Fitting a minibinder to a sucrose-phosphatase C-terminal domain

How does a small protein hold on to a surface that is oily in one place and charged right beside it? Hydrophobic side chains gain from being buried, while charged ones pay for leaving water unless they find a partner. Our target, a sucrose-phosphatase C-terminal domain-containing protein from Chloroflexota, presents both kinds across its helices, strands and loops.

The target sequence is MSERETDYGREIIELHEFFGRWFRGELENTDAVFARFADVIGDDFHIIAPDGTITRRADLMTGLRAGYQRQHDAKVWIENIHLRQRVGTIRIVTYEEWIERDGQPKGRVSTVVFQENNAMPNGLQWLHVHETWLPEA

Our starting binder, 78 residues long, is GAKLVFAKLYEENGKMYFIVIIEKDGEYYVYYIDGETKEKTKPEKITKDDVDYLKFDYNFNPRNSINIKSFEELEKYL

Co-folded model of the target and the binder:
């Protein structure tokens, strides 16, 4: 089955396609375009990077805006999406985020906590992400 | 003095480096330190947008890295 057939698979894939296009400068640099990302990220969102760095929503927004058109060769893709738990309106999903720079792909496994929210494009709002490095491929 | 804005010890192409961003008198500067020789590059003046992008890039793009939270911590590696 296509990983896009589920709402969480669609959301994860679409948002990372947005990141790739944004970094390559393939989207218009407008608030309306940026809203695809900004509107789905919860007010108290945190992301924990593989080295333990914790970034809050405000700093994430600032960094992503500053990154517009700064990575012309960015290649980002998603693999191995799995729904792990559903507790009420909360979804815990894992996936692999792969980033290639200078021909060297490196993967991380990410856990996302989603809140179901019908106002979102795919019905899911990002509450938290925690990532760790995958073993070298 | 200077205030530490951002620092990481990171690996690139099998070698270790530090990236260090400081603020002095309302201006931002970046310099790099070779992890083996401890040689520092000449600090280069950068914009706030550059600071925001570099922090994002070093936090989220793939590198093996260790956060450095203070000049005191940085000195322990040197």
């Amino acid at each position: 089955m296509s990983e896009r057939e589920t709402d969480y698979g669609r959301e994860i894939i679409e948002l990372h396609e947005f990141f790739g296009r944004w970094f390559r400068g393939e989207l218009e640099n407008t608030d309306a375009v940026f809203a695809r990302f900004a509107d789905v990220i919860g007010d108290d969102f945190h992301i924990i990077a593989p080295d333990g760095t914790i970034t809050r929503r405000a700093d994430l927004m600032t960094g992503l805006r500053a990154g517009y058109q700064r990575q012309h060769d960015a290649k980002v893709w998603i693999e191995n999406i799995h729904l792990r738990q559903r507790v009420g309106t909360i979804r815990i999903v894992t996936y692999e985020e792969w980033i290639e720079r200078d021909g060297q792909p490196k993967g991380r496994v990410s856990t996302v906590v989603f809140q179901e929210n019908n106002a979102m494009p795919n019905g899911l709002q990002w509450l938290h992400v925690h990532e760790t490095w995958l073993p070298e491929a | 003095g200077a205030k530490l804005v951002f620092a990481k010890l990171y690996e690139e192409n099998g070698k270790m480096y530090f990236i260090v961003i400081i603020e002095k008198d309302g201006e931002y500067y970046v310099y790099y330190i070779d992890g083996e020789t401890k040689e520092k590059t000449k600090p280069e003046k950068i914009t706030k947008d550059d600071v925001d992008y570099l922090k994002f890039d070093y936090n989220f793009n793939p590198r093996n890295s260790i956060n450095i939270k203070s000049f005191e911590e940085l000195e322990k590696y040197l």

All the structures and binding effects we discuss are computed, and none has been measured. Each step makes several replacements in the template, the best binder so far, so we can rarely single out one as the cause.

We begin with leucine in place of Lys8, aspartate in place of Phe56 and glutamine in place of Asn64. Lys8, on the binder's first strand, pairs with target Asp51 and hydrogen-bonds to Thr53. Phe56, on its helix, lies against target Phe23, Leu60, Gly63 and Leu64, and Asn64, in a loop, bonds to target Lys106. Predicted affinity is far lower. No reliable pose emerges, but putting a charge on an oily patch is probably costly.

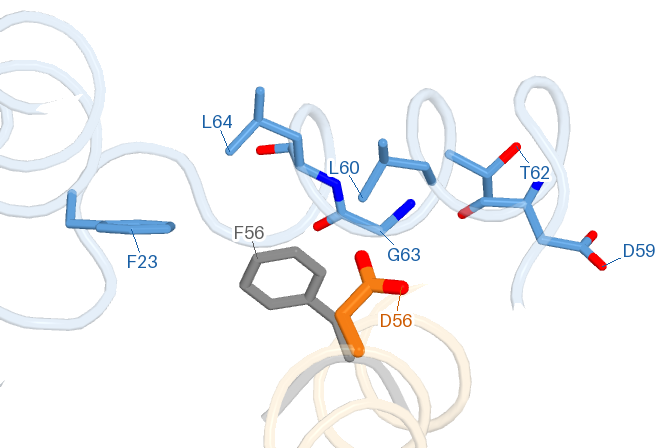
Aspartate in place of Phe56, laid onto the template's pose near target Phe23, Leu60, Gly63 and Leu64, with the old side chain gray, the new one orange and target residues blue. The close-ups each come from a single predicted structure, whose polar contacts are dashed; only those that persist from model to model count as bonds in the text.

Next comes histidine in place of Lys8, the partner of target Asp51, with aspartate in place of Tyr53. This helix tyrosine covers target Ala66, Gly67 and Arg70 and hydrogen-bonds to Gln71. The pair is predicted to destabilize the complex severely. Again the binder cannot be placed with confidence. Aspartate presumably cannot cover the ring's footprint, and a mostly neutral histidine is a poor stand-in for lysine.

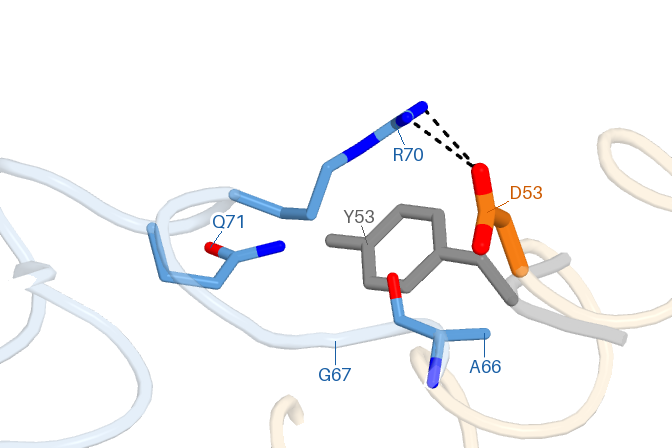
Aspartate in place of Tyr53, with target Ala66, Gly67, Arg70 and Gln71.

Now take histidine in place of that same Tyr53, and asparagine in place of Asp50, a helix residue that forms a salt bridge with target Arg70. Predicted affinity is lower. Asn50 keeps a hydrogen bond to the arginine, and His53 touches only Arg70. A smaller ring and a lost charge pair may both contribute.

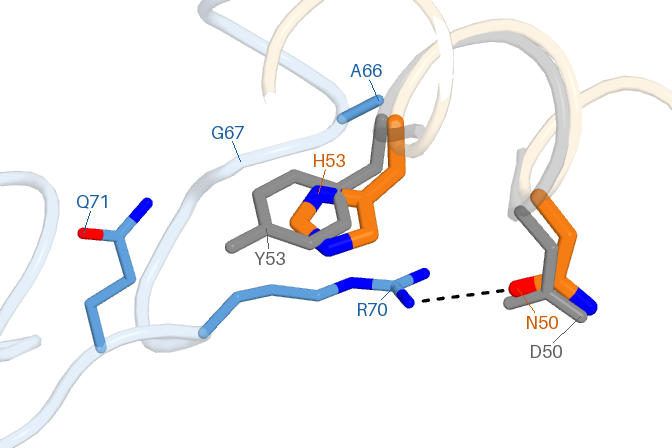
Histidine in place of Tyr53 and asparagine in place of Asp50, with target Ala66, Gly67, Arg70 and Gln71.

The next step puts isoleucine in place of Asp57 and glycine in place of Asn67. The helix aspartate pairs with target Arg101, and the loop asparagine bonds to target Thr53. This is predicted to destabilize the complex. Ile57 only grazes target Gln71, and Gly67 scarcely reaches Asp51, so two polar links seem to go uncompensated.

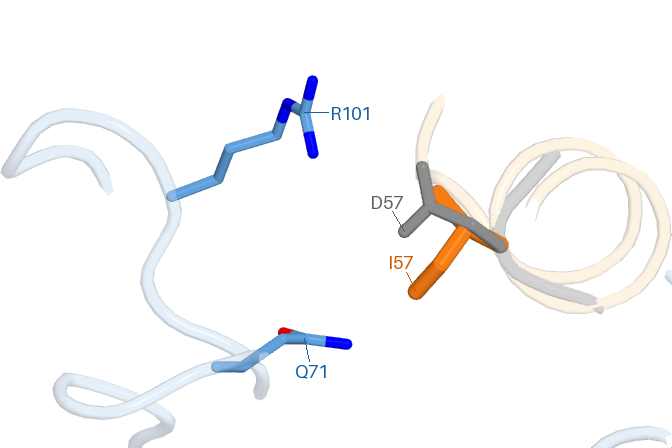
Isoleucine in place of Asp57, with target Gln71 and Arg101.

Consider leucine in place of Lys8, leucine in place of Phe56 and tryptophan in place of Asn64, the residues facing target Asp51, the oily patch and Lys106 respectively. Predicted affinity falls. Leu8 and Trp64 find no lasting partner. Leu56 stays on the patch but misses target Leu60, and binder Phe60 loses its side-chain packing, despite new hydrogen bonds from binder Tyr58 and Asn59. The pose survives here, unlike in our first step, which suggests the patch tolerates leucine better than aspartate.

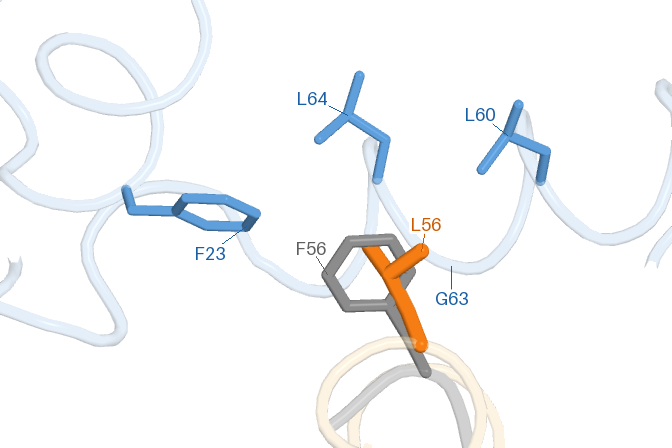
Leucine in place of Phe56, with target Phe23, Leu60, Gly63 and Leu64.

What about tryptophan in place of Phe56 on the patch, with isoleucine in place of Asp50, the partner of target Arg70? The modelled complex is less stable. Ile50 hardly meets the arginine, and Trp56, though larger, also misses target Leu60. Shape may matter more here than bulk, although the lost salt bridge could account for the drop.

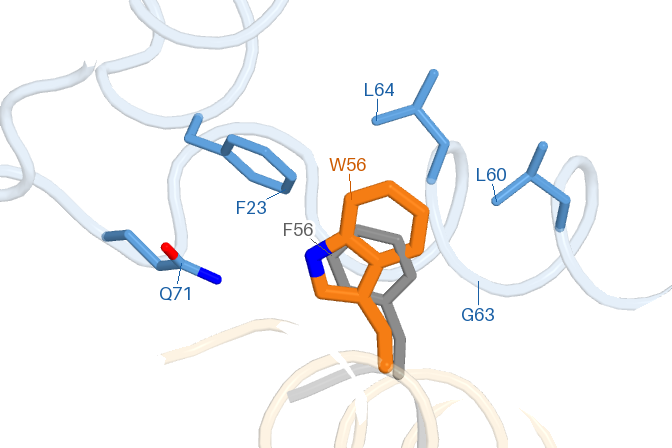
Tryptophan in place of Phe56, with target Phe23, Leu60, Gly63, Leu64 and Gln71.

We turn to histidine in place of Phe60 and serine in place of Asn61. Phe60, at the end of the binder's helix, rests on target Ile47, Thr55 and Leu60 and bonds through the backbone to Arg108. Asn61, in the following loop, leans on target Arg101. Predicted affinity is higher, and this becomes the template. His60 gives up the packing but keeps the backbone bond, while Ser61 bonds to target Arg101 and, through the backbone, to Lys106. Binder Pro62 loosens its contacts, and Arg63 engages target Trp133, Leu134 and Glu136. These new loop contacts plausibly outweigh the lost packing.

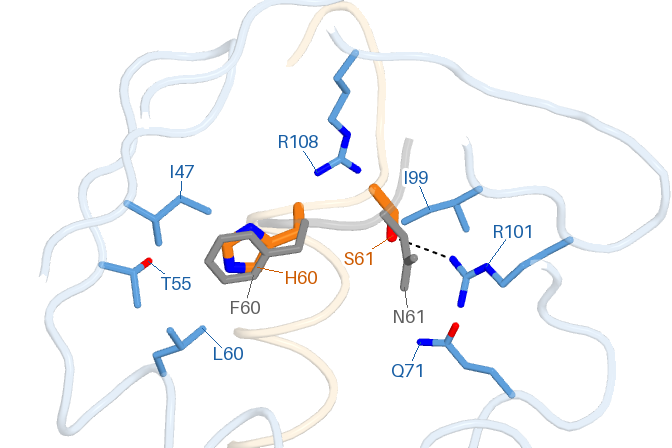
Histidine in place of Phe60 and serine in place of Asn61, with target Ile47, Thr55, Leu60, Arg101 and Arg108.

On this template we try alanine in place of Lys8, still paired with target Asp51, and tryptophan in place of Ser61, the link to target Arg101 and Lys106. The change is predicted to destabilize the complex. Ala8 has no steady partner. Trp61 packs against target Phe23, Gln71, Ala74, Val76 and Ile99, but the binder shifts and its Arg63 leaves target Trp133. The added packing apparently cannot repay what is lost.

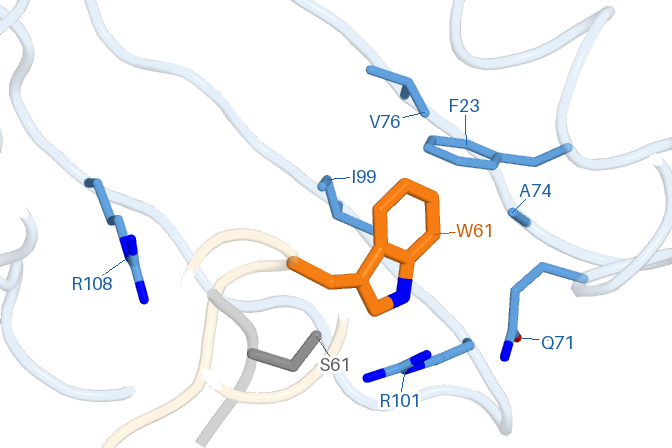
Tryptophan in place of Ser61, with target Phe23, Gln71, Ala74, Val76 and Ile99.

Then we have glutamine in place of Tyr53 and histidine in place of Phe56, whose rings cover the target helix from Leu60 to Arg70. Predicted affinity drops sharply. No dependable pose is found, perhaps because both main packing residues become smaller and more polar at once.

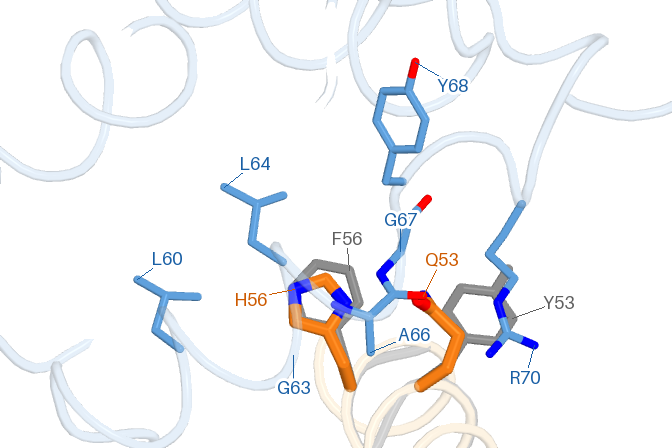
Glutamine in place of Tyr53 and histidine in place of Phe56, laid onto the template's pose near target Leu60, Gly63, Ala66, Gly67 and Arg70.

The following step combines tryptophan in place of Phe56 on the patch, aspartate in place of Pro62 and valine in place of Arg63. The proline brushes target Lys106 and Trp133. The arginine lies on target Trp133, pairs with Glu136 and bonds to the Leu134 backbone. Predicted affinity is much lower. Trp56 again misses target Leu60, Asp62 bonds through the backbone to Lys106, and Val63 makes only glancing contacts. Binder Asp49 also leaves target Ala66 and Arg70, and Ser61 leaves Arg101. Losing the arginine's contacts is likely part of the cost.

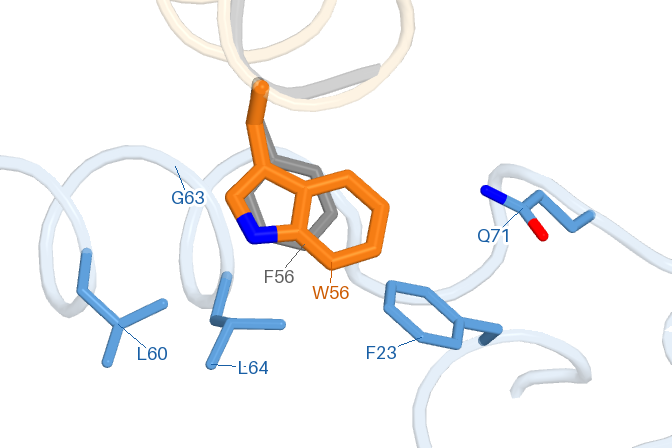
Tryptophan in place of Phe56, with target Phe23, Leu60, Gly63, Leu64 and Gln71.

Now come methionine in place of Asp57, aspartate in place of Ser61 and leucine in place of Asn67. The first two old residues hold target Arg101, and the third bonds to target Thr53. Together these are predicted to destabilize the complex greatly. Asp61 takes over the salt bridge, but Met57 and Leu67 barely reach the target, and binder Arg63 loses its bonds to target Leu134 and Glu136. Moving the charge along the chain may unsettle the loop.

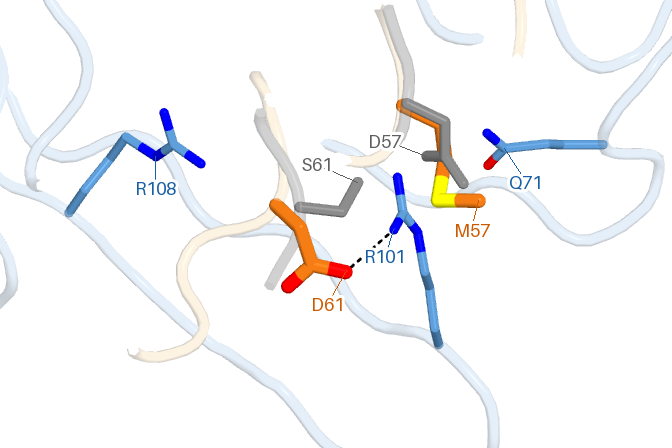
Aspartate in place of Ser61 and methionine in place of Asp57, with target Gln71, Arg101 and Arg108.

Next we put aspartate in place of Asn13, glutamine in place of Asp52 and histidine in place of Asn59. Asn13, in a loop, bonds to target Gln104, while the two helix residues rest on target Thr62 and Thr53 respectively. Predicted affinity declines. Gln52 keeps its contact and His59 gains hydrogen bonds to target Asp51 and Thr53, but Asp13 loses its partner. Binder Asp49 also comes away, and Phe56 leaves target Phe23, so the local gain may come at the expense of the helix's fit.

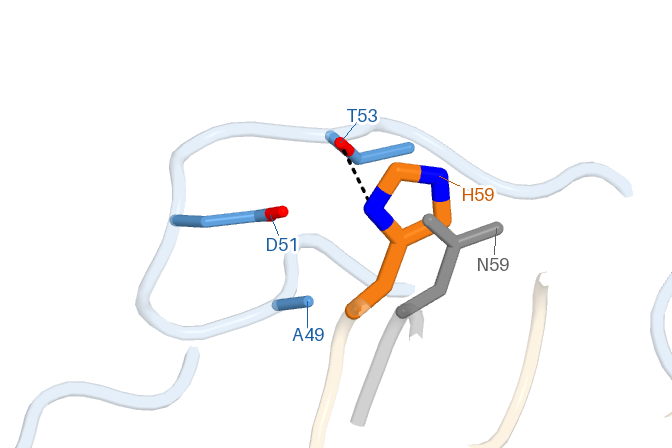
Histidine in place of Asn59, with target Ala49, Asp51 and Thr53.

Another step uses methionine in place of Phe56 on the patch and leucine in place of Asp57, the partner of target Arg101. The computed complex is less stable. Met56 misses target Leu60, and Leu57 only skims Gln71 and Arg101. Binder His60 and Pro62 gain hydrogen bonds, but Asp49 and Ser61 lose contacts. Target Arg101 is left without its polar partners, a likely penalty.

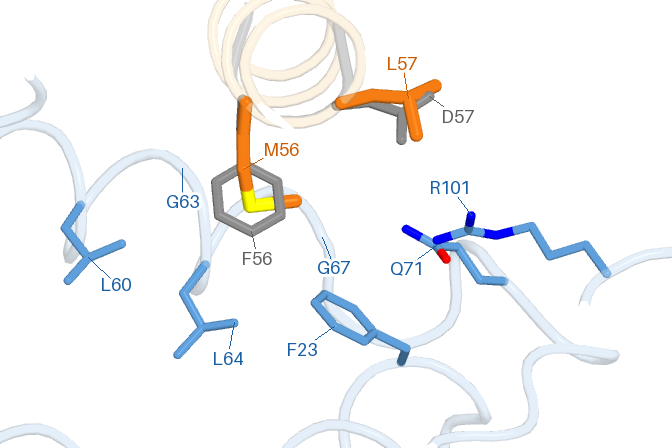
Methionine in place of Phe56 and leucine in place of Asp57, with target Phe23, Leu60, Gly63, Gln71 and Arg101.

Suppose we put arginine in place of Lys8, alanine in place of Asp52 and arginine in place of His60, which contact target Asp51, Thr62 and Arg108 respectively. Predicted affinity is lower. Those contacts all persist, and Arg60 adds salt bridges to target Glu97 and Glu131. However, it sits close to the positive Arg108, and binder Asp49 loses its hold. Repulsion may offset the new pairs.

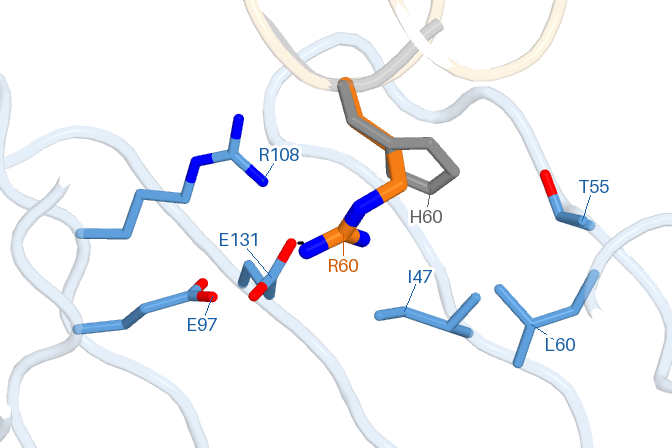
Arginine in place of His60, with target Glu97, Arg108 and Glu131.

We then take asparagine in place of Asp50, aspartate in place of Tyr53 and methionine in place of Ser65. The first two old residues meet around target Arg70, and the loop serine bonds to target Asp51. This is predicted to destabilize the complex strongly. There is no trustworthy pose, as with the earlier aspartate at position 53, which again suggests that the ring matters.

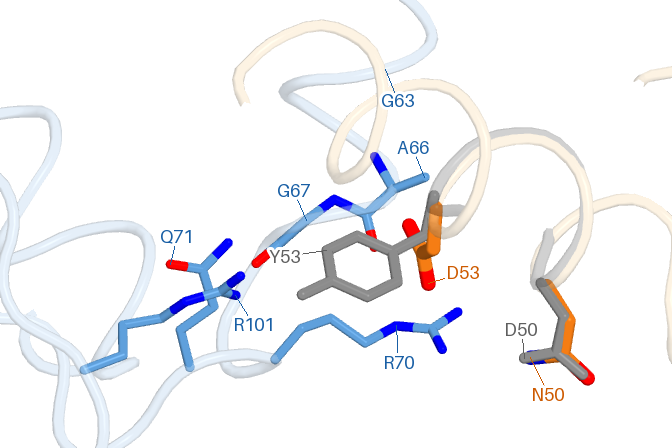
Aspartate in place of Tyr53 and asparagine in place of Asp50, laid onto the template's pose near target Ala66, Gly67, Arg70 and Gln71.

Now consider methionine in place of Gly1, phenylalanine in place of Tyr32 and phenylalanine in place of Pro62. Gly1, at the chain's tip, and Tyr32, on the third strand, have no steady target contact, while Pro62 brushes target Lys106 and Trp133. Predicted affinity rises, and all three enter the template. Met1 and Phe32 still have no steady partner, and Phe62 only grazes target Arg101, Lys106 and Trp133. The contacts do not explain this gain.

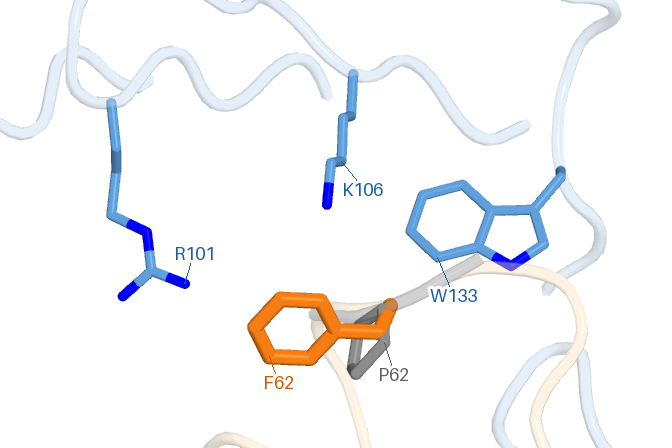
Phenylalanine in place of Pro62, with target Arg101, Lys106 and Trp133.

We also try asparagine in place of Asp50, the partner of target Arg70, and glutamate in place of Arg63, which holds target Trp133, Leu134 and Glu136. Predicted affinity is far lower. Asn50 retains a hydrogen bond, while Glu63 keeps only the packing on Trp133. Reversing the charge near target Glu136 is a likely culprit, consistent with the large loss in the step with valine here.

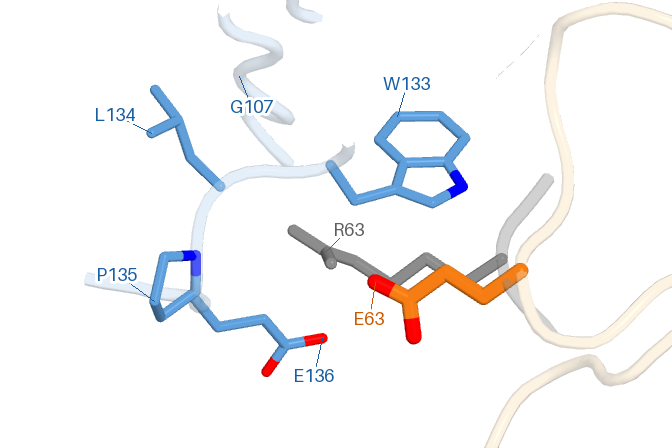
Glutamate in place of Arg63, with target Trp133, Leu134, Pro135 and Glu136.

The best design therefore carries Met1, Phe32, His60, Ser61 and Phe62, and its predicted affinity is far higher than that of the starting binder. Its interface is modelled with confidence, with His60 touching target Ile47 and Ser61 keeping its backbone bond to Lys106.

Its sequence is MAKLVFAKLYEENGKMYFIVIIEKDGEYYVYFIDGETKEKTKPEKITKDDVDYLKFDYNHSFRNSINIKSFEELEKYL

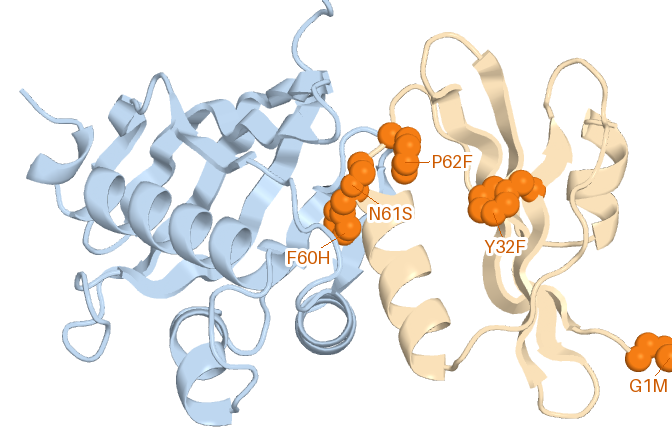
The whole final complex, with the target pale blue, the binder pale orange and the side chains that differ from the start as orange spheres.

So what does this target want? The predictions favor two aromatic rings on the binder's helix, Phe56 against target Phe23, Leu60 and Gly63, and Tyr53 across Ala66, Gly67 and Arg70. Around them they favor matched charges, with binder Asp49 and Asp50 at target Arg70, Asp57 at Arg101, Lys8 at Asp51, and Arg63 at Glu136 and Trp133. Histidine at binder position 60 and a small serine at 61 do well together, with backbone bonds to target Arg108 and Lys106.

Bearing in mind that no replacement is tested alone, the predictions argue against charged or polar substitutes for the two rings, hydrophobic residues in place of salt bridges, and removing or reversing the charge of Arg63. They also caution against bulky additions that gain contacts locally while loosening the rest of the interface.